# Tuning a nanobody against an anti-sigma factor antagonist

The starting design is a nanobody that sits across helices and neighbouring loops of an anti-sigma factor antagonist from *Actinoplanes aureus*. Every structure and outcome here comes from a computer prediction, not a measurement.

Target: MPAGIGATAIATVTEDRSDVAVLHLRGELDADTAPQLQATLSQLLERPVPRIVVDLTALKFCDSVGLSALITSRQVILARGGWLRLAGANPFLAALLDTVGLSTYFPTFPSVAAALDA

Starting nanobody: QVQLQESGGGLVQPGGSLRLSCAASGRTKGIEFSSWFRQAPGKEREFVAVAFFGDDLEFYADSVQGRFTVSRDDAKNTVYLQMNSLKPEDTAVYYCAIIKRTEDGTYLQYWGQGTQVTVSA

This is the structural model for those sequences.
């Protein structure tokens, strides 16, 4: 019984204290699901100084459209003095980031807890 | 299964321009990204630029931002790197890489053999 419309919850948000959002991604991030991520990020980007941990532990796949959404959001976040940190990327996703030349662009951490304590 | 051929390198004076091409042939369906890297003698290969095929996003290394532009021609399976305002520090072998999604959902990386760019007076 996977949630049908609930599968559109590719992205869910929890708060860590009142000043950090943890964006939990799951399943596959691609052209079909990226608009949901973009909508969630747009809501988070309404914060004056966004501080976001992107939790990748349940994310199995990410294509170019999905990765693009994270990059463009990070650019906005940094311009406002915030930060965006990646947590829990599996070895396949980490290798993809390295292959495209972006492995040092994102601060990456082995877990959400590590990203929050940075 | 995919072959990449870079071309367009050469010798140019500081301030000059070059356009590199990276032509992909073979089984090119499923290309998701293309990247340019460069390697100067005695240095590690460094990132130059990446193009995202899904939404036309482009991202550049700080050292080339504003001077280099990526573009592509999907009908020809060719990616371009326009290099303007070249400096001696841009001297390197330039490599094109592409990342293709395979039939079984994994990703494979393909590299070209490189093209030399030399910027000197």
């Amino acid at each position: 019984m996977p949630a049908g419309i609930g599968a559109t919850a590719i992205a869910t948000v929890t708060e860590d204290r009142s000043d950090v959002a943890v964006l939990h991604l799951r399943g596959e991030l691609d052209a079909d699901t990226a608009p949901q991520l973009q909508a969630t990020l747009s809501q988070l980007l309404e914060r004056p100084v966004p501080r976001i941990v992107v939790d990748l532990t349940a994310l199995k796949f990410c294509d170019s459209v999905g990765l693009s959404a994270l990059i463009t959001s990070r650019q906005v976040i940094l311009a406002r003095g915030g930060w965006l940190r990646l947590a829990g990327a599996n070895p396949f996703l980490a290798a993809l980031l390295d292959t495209v030349g972006l492995s040092t662009y994102f601060p990456t951490f082995p877990s959400v807890a590590a990203a929050l304590d940075a | 299964q995919v072959q990449l051929q870079e071309s367009g390198g050469g010798l140019v004076q500081p301030g000059g321009s070059l356009r590199l091409s990276c032509a992909a042939s073979g089984r090119t369906k499923g290309i998701e990204f293309s990247s340019w890297f460069r390697q100067a003698p005695g240095k590690e290969r460094e990132f130059v630029a990446v193009a995202f095929f899904g939404d036309d996003l482009e991202f550049y290394a700080d050292s080339v931002q504003g001077r280099f532009t990526v573009s592509r021609d999907d009908a020809k399976n060719t990616v371009y790197l326009q290099m303007n305002s070249l400096k001696p520090e841009d001297t390197a072998v330039y490599y094109c890489a592409i990342i293709k999604r395979t039939e079984d959902g994994t990703y494979l990386q393909y590299w070209g053999q490189g093209t030399q760019v030399t910027v000197s007076a």

Numbering runs sequentially along each chain, not by an antibody scheme. All three binding loops (CDRs) take part. In CDR1, Phe33 rests on target Ser64, Leu67, Leu96 and Val100. CDR2 follows the target helix bearing Ser68 and Ile71, while CDR3 meets target Phe61, Phe92 and Thr99. Each round is compared with the reference, the best design so far.

## What do E103S and G105T do in CDR3?

The pair is favored by the calculation and becomes the reference. Thr105 leans on target Phe61, which glycine only grazed, while position 103 has no stable contact either way. Framework Phe37 loses target Gly101. The added packing may explain the gain, though neither mutation is tested alone.

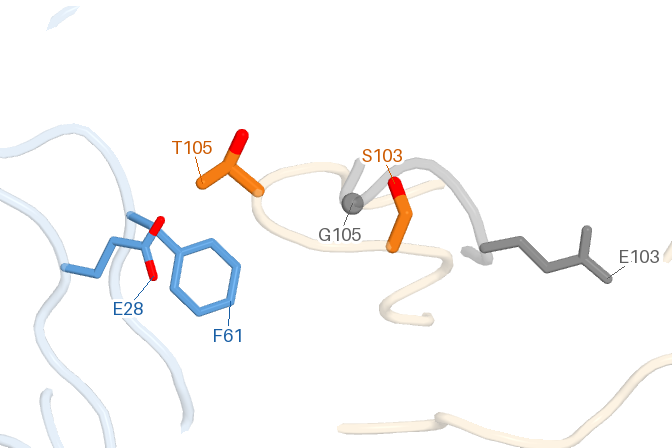
G105T and E103S near target Glu28 and Phe61, with old side chains gray, new ones orange and target residues blue. Throughout, dashed lines are the polar contacts of just the one model drawn; the description keeps to bonds found in a majority of the models.

## How does D104V fare next door?

D104V makes no real difference and is left behind. This CDR3 position trades a glancing contact with target Phe61 for packing on target Glu28. Binder Ser35 and Phe37 pick up contacts too, without a net benefit.

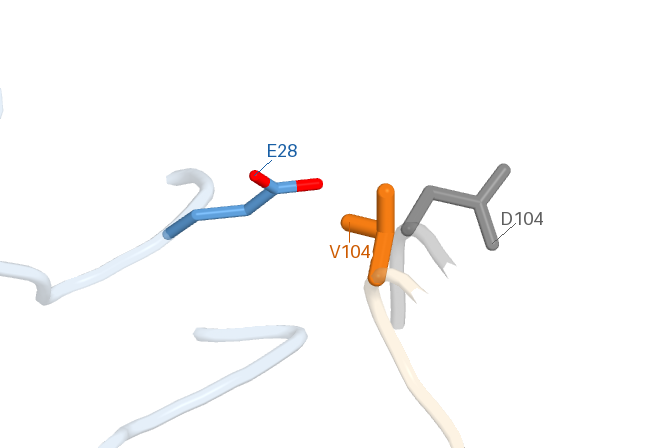
D104V beside target Glu28.

## What happens when D55N removes a charge?

The calculation is indifferent, so the reference stands. Aspartate and asparagine both hydrogen-bond from CDR2 to target Ser68, suggesting that this contact needs no charge.

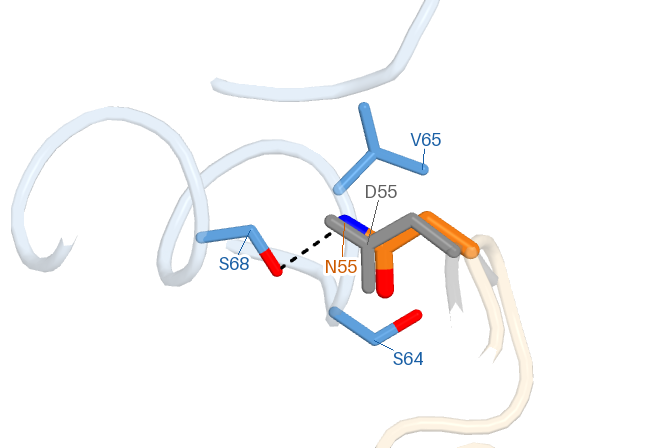
D55N with target Ser64, Val65 and Ser68.

## What do F33L and S35N do in CDR1?

They are strongly disfavored and dropped. In the reference, Phe33 covers a largely hydrophobic patch and Ser35 hydrogen-bonds to the backbone of target Thr99. The variant cannot be placed reliably, so its contacts are unknown. Leucine may underfill the patch, or asparagine may fit poorly.

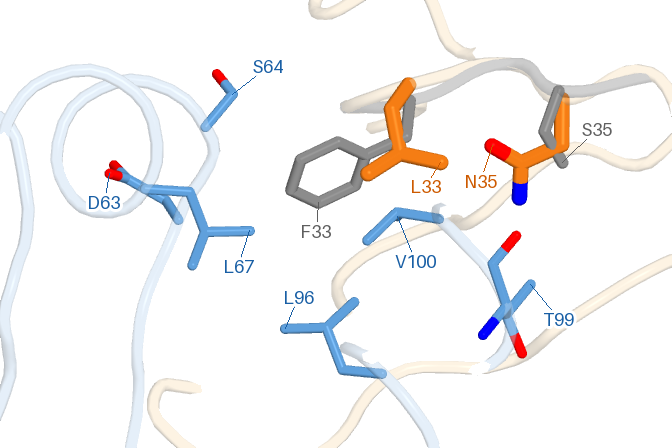
F33L and S35N overlaid on the earlier pose, near target Leu67, Leu96, Thr99 and Val100.

## How does the larger ring of F59W fare?

F59W is favored and carried forward. Phe59, in CDR2, lies against target Leu102 and Tyr105. Tryptophan keeps both and also reaches target Ile71, so the gain plausibly comes from bridging these nonpolar surfaces.

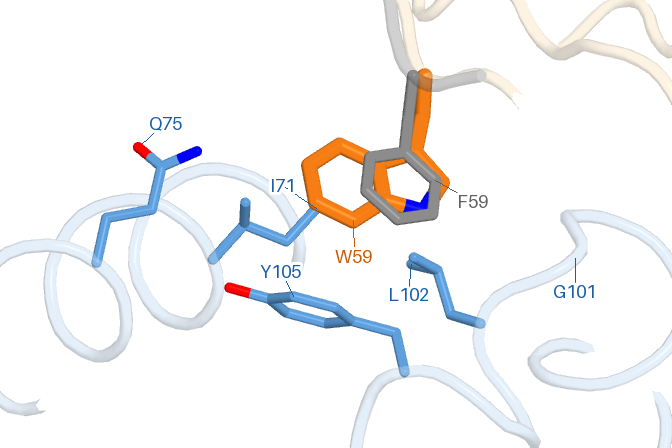
F59W among target Ile71, Leu102 and Tyr105.

## What follows from F33N, I99T and T105D?

The calculation strongly disfavors the trio, and none is kept. Three residues that were well seated now only brush the target: Asn33 at Leu96, Thr99 and Val100, binder Thr99 at target Thr99, and Asp105 at target Phe92. The nanobody shifts, and its Glu32 loses its hydrogen bonds to target Ser64. Together, these more polar side chains probably suit the greasy surface poorly.

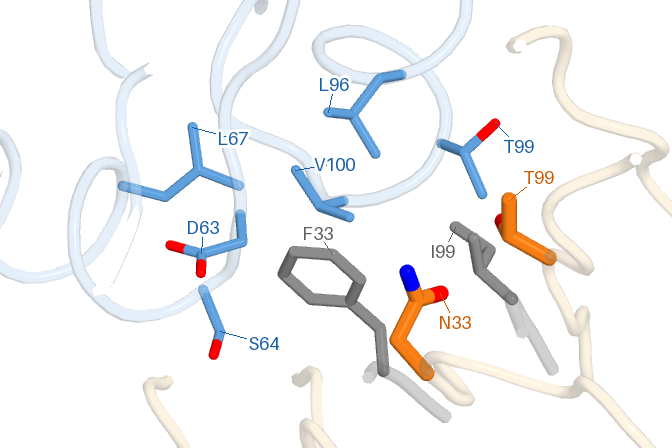
F33N and I99T with target Leu67, Leu96, Thr99 and Val100.

## What does Y107V change in CDR3?

Y107V is strongly disfavored, so tyrosine stays. Its ring touches target Phe61, Phe92 and Leu96, and it hydrogen-bonds to the backbone of target Cys62. Valine only skims Phe61, apparently finding nothing in this setting to replace those contacts.

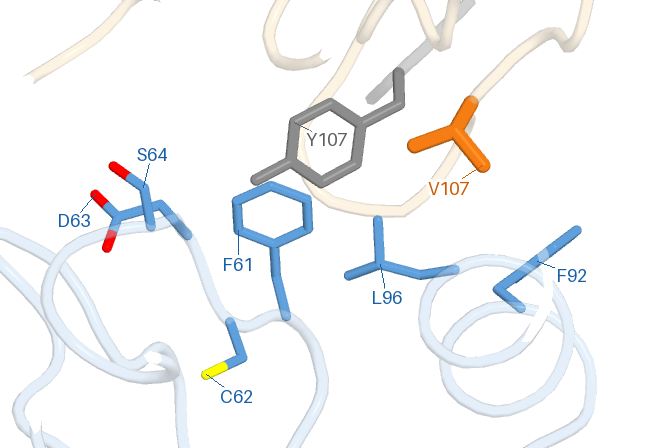
Y107V near target Phe61, Cys62, Phe92 and Leu96.

## How do V50M, L57F and R101V combine?

The set is disfavored and discarded. In CDR2, Met50 still meets target Val100, and Phe57 adds target Thr72 to Ser68 and Ile71. In CDR3, Val101 stays on target Phe61. However, binder Gly54 and Asp55 lose their hydrogen bonds to target Ser64 and Ser68, which may outweigh the added packing.

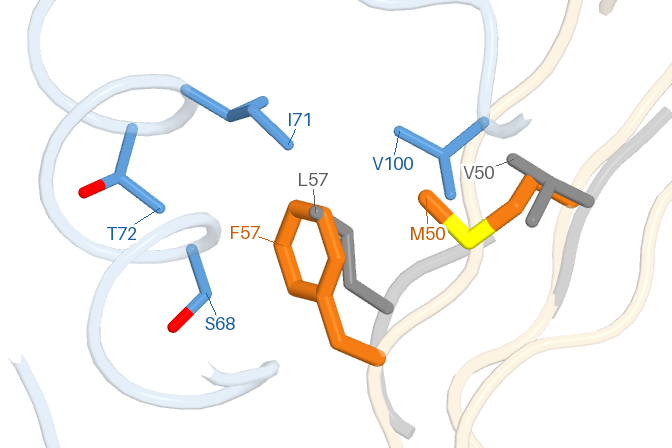
L57F and V50M with target Ser68, Ile71, Thr72 and Val100.

## What does L57F do alone?

It comes out level with the reference and is not adopted. Leucine touches target Ser68 and Ile71, phenylalanine here only Ile71. The previous round's penalty therefore probably involves the other mutations or their combination.

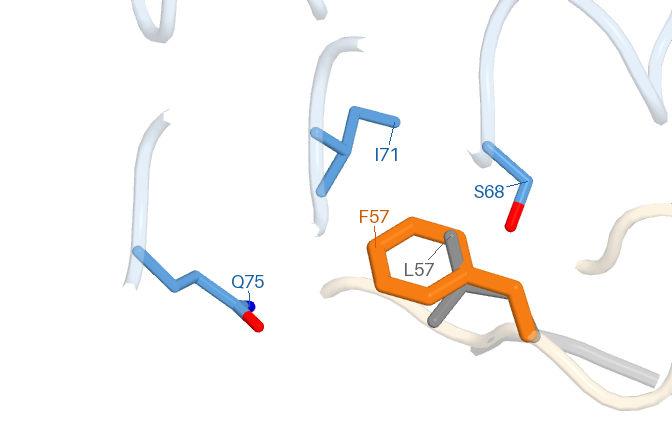
L57F beside target Ser68, Ile71 and Gln75.

## What comes of R101I?

R101I is favored by the calculation and joins the reference. Isoleucine keeps arginine's contact with target Phe61 and adds target Asp63, while binder Glu32 settles against target Asp63 and Ser64. A compact nonpolar side chain may fit this loop more snugly. The similar valine was tried only with other mutations, so the two cannot be ranked directly.

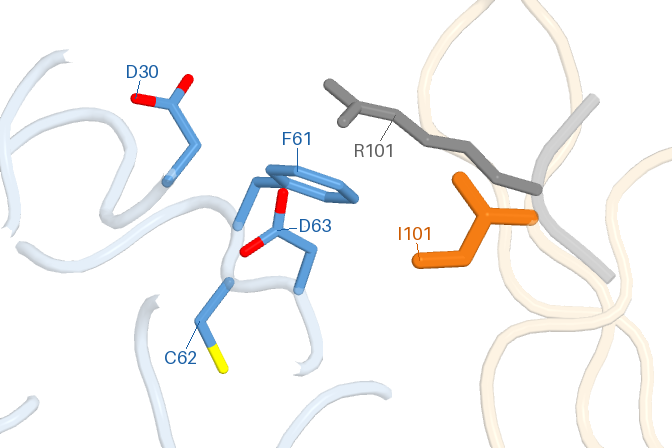
R101I with target Phe61, Cys62 and Asp63.

## Where do F52I and T106S lead?

The pair is disfavored and set aside. Phe52, in CDR2, spans target Ser64, Leu67, Ser68 and Ile71, whereas isoleucine reaches only Ser64. Binder Glu32 and Phe33 also stop packing against target Asp63. Position 106 in CDR3 has no lasting contact either way, making the missing ring the likelier cause.

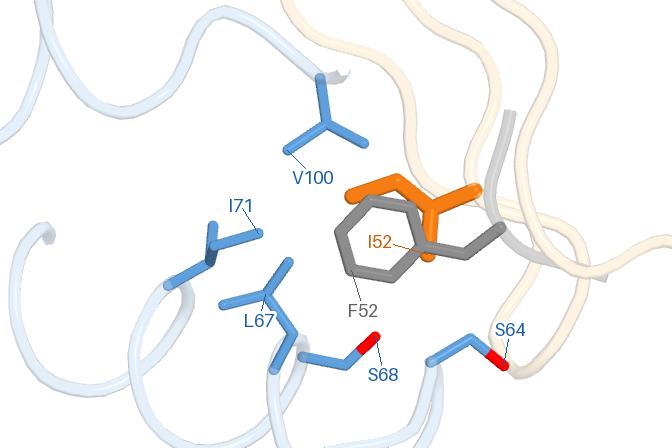
F52I against target Ser64, Leu67, Ser68 and Ile71.

## How does D55N fare in the current reference?

Again it is neither favored nor disfavored, and Asp55 stays. Either side chain makes the hydrogen bond to target Ser68.

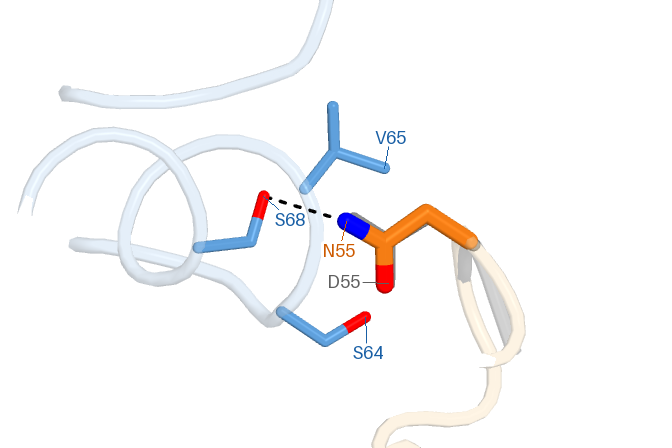
D55N near target Ser64, Val65 and Ser68.

## What do L57F, W59F and Y107V do together?

The calculation favors this combination, which becomes the reference. Phe57 adds target Thr72, and the restored Phe59 touches target Ile71, Leu102 and Tyr105. Val107 gives up tyrosine's contacts with target Phe61 and Cys62 and lies along target Phe92, Ala95, Leu96 and Thr99. Binder Ser35 gains a hydrogen bond to the backbone of target Val100, and framework Phe37 and Phe47 gain packing.

Earlier, Y107V alone was strongly disfavored and L57F was neutral. The changed surroundings, which now include binder Ile101, may let valine find a different seat, but no single mutation can claim the gain.

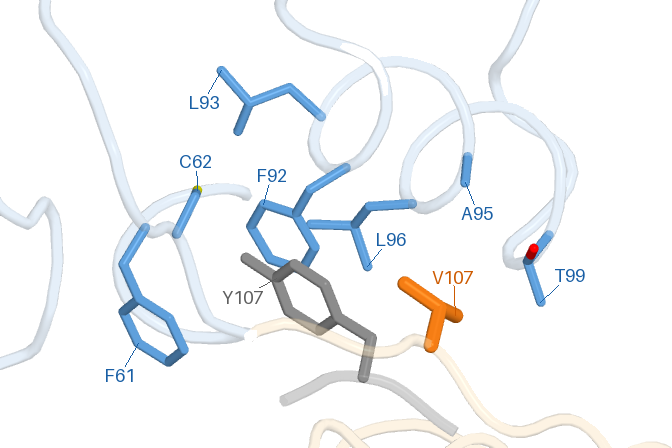
Y107V with target Phe61, Phe92, Ala95, Leu96 and Thr99.

## What is the effect of F53V, G54L and T105G?

They are strongly disfavored, and the reference holds. In CDR2, Val53 loses a faint contact with target Ser64, and Leu54 meets target Val65 but lacks glycine's backbone hydrogen bond to Ser64. In CDR3, Gly105 only grazes target Phe61 and Phe92, where threonine rested on Phe92. Binder Ser35 loses its hydrogen bond too, so the damage may have several sources.

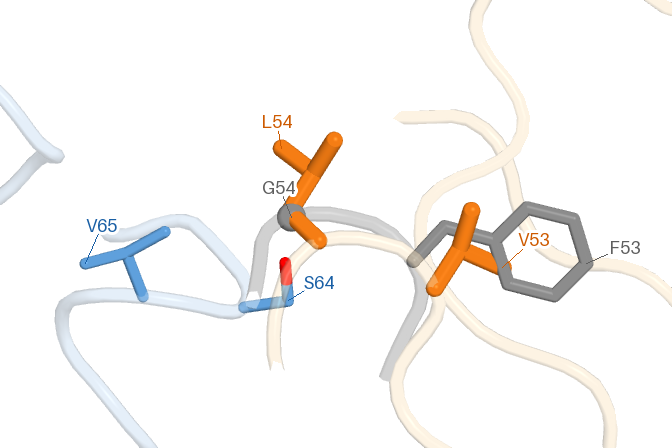
G54L and F53V beside target Ser64 and Val65.

## How do E32V, S35G and F59D turn out?

This set is strongly disfavored and not retained. No trustworthy pose emerges, so any explanation is an inference. The mutations remove side chains that hydrogen-bond to target Ser64 and Val100, and put a charge where a ring covered target Ile71, Leu102 and Tyr105.

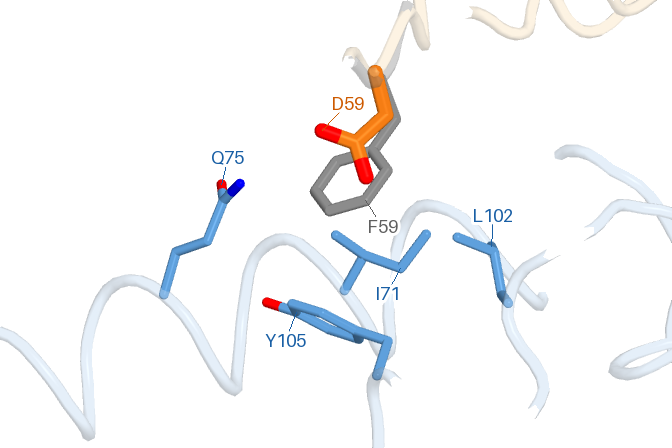
F59D overlaid on the earlier pose, near target Ile71, Leu102 and Tyr105.

## Does the extra methyl of S35T matter?

S35T leaves the calculation essentially unmoved, and serine stays. Both residues offer a hydroxyl from CDR1, and both hydrogen-bond to the backbone of target Val100.

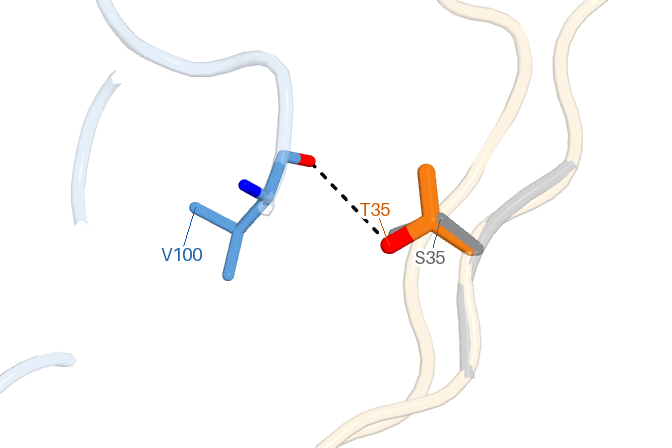
S35T beside target Val100.

## The design with L57F, R101I, E103S, G105T and Y107V

The best design overall comes from the L57F, W59F and Y107V round. It is strongly favored over the start, and its predicted interface is confident.

Final nanobody: QVQLQESGGGLVQPGGSLRLSCAASGRTKGIEFSSWFRQAPGKEREFVAVAFFGDDFEFYADSVQGRFTVSRDDAKNTVYLQMNSLKPEDTAVYYCAIIKITSDTTVLQYWGQGTQVTVSA

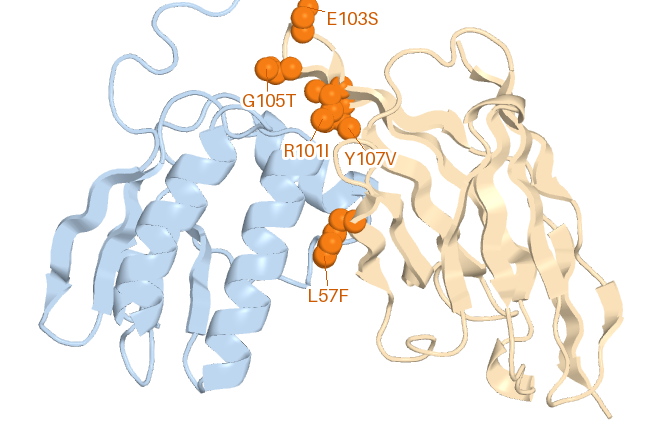
The final complex, with the target pale blue, the binder pale orange and side chains that differ from the start as orange spheres.

## What does this target want from a binder?

The predictions favor broad nonpolar coverage of the target's helices. The binder's Phe33 covers target Leu67, Leu96 and Val100, its Phe52 follows the target helix from Ser64 to Ile71, and an aromatic ring at 59 bridges target Ile71 and Tyr105. Binder position 57 accepts leucine or phenylalanine.

In CDR3, they favor Ile101 against target Phe61, along with the pairing of Ser103 and Thr105. Position 107 depends on its surroundings: tyrosine reaches the target's Phe61 loop, while valine appears in a favored design only when seated along the target's Phe92 helix.

Hydrogen bonds border this core, from binder Glu32 and the Gly54 backbone to target Ser64, from aspartate or asparagine at 55 to target Ser68, and from serine or threonine at 35 to the backbone of target Val100.

The predictions disfavor designs that lose the ring at 33 or 52, add bulk at 54, or put polar or charged groups on the hydrophobic patches, although each of these warnings comes from mutations made in groups.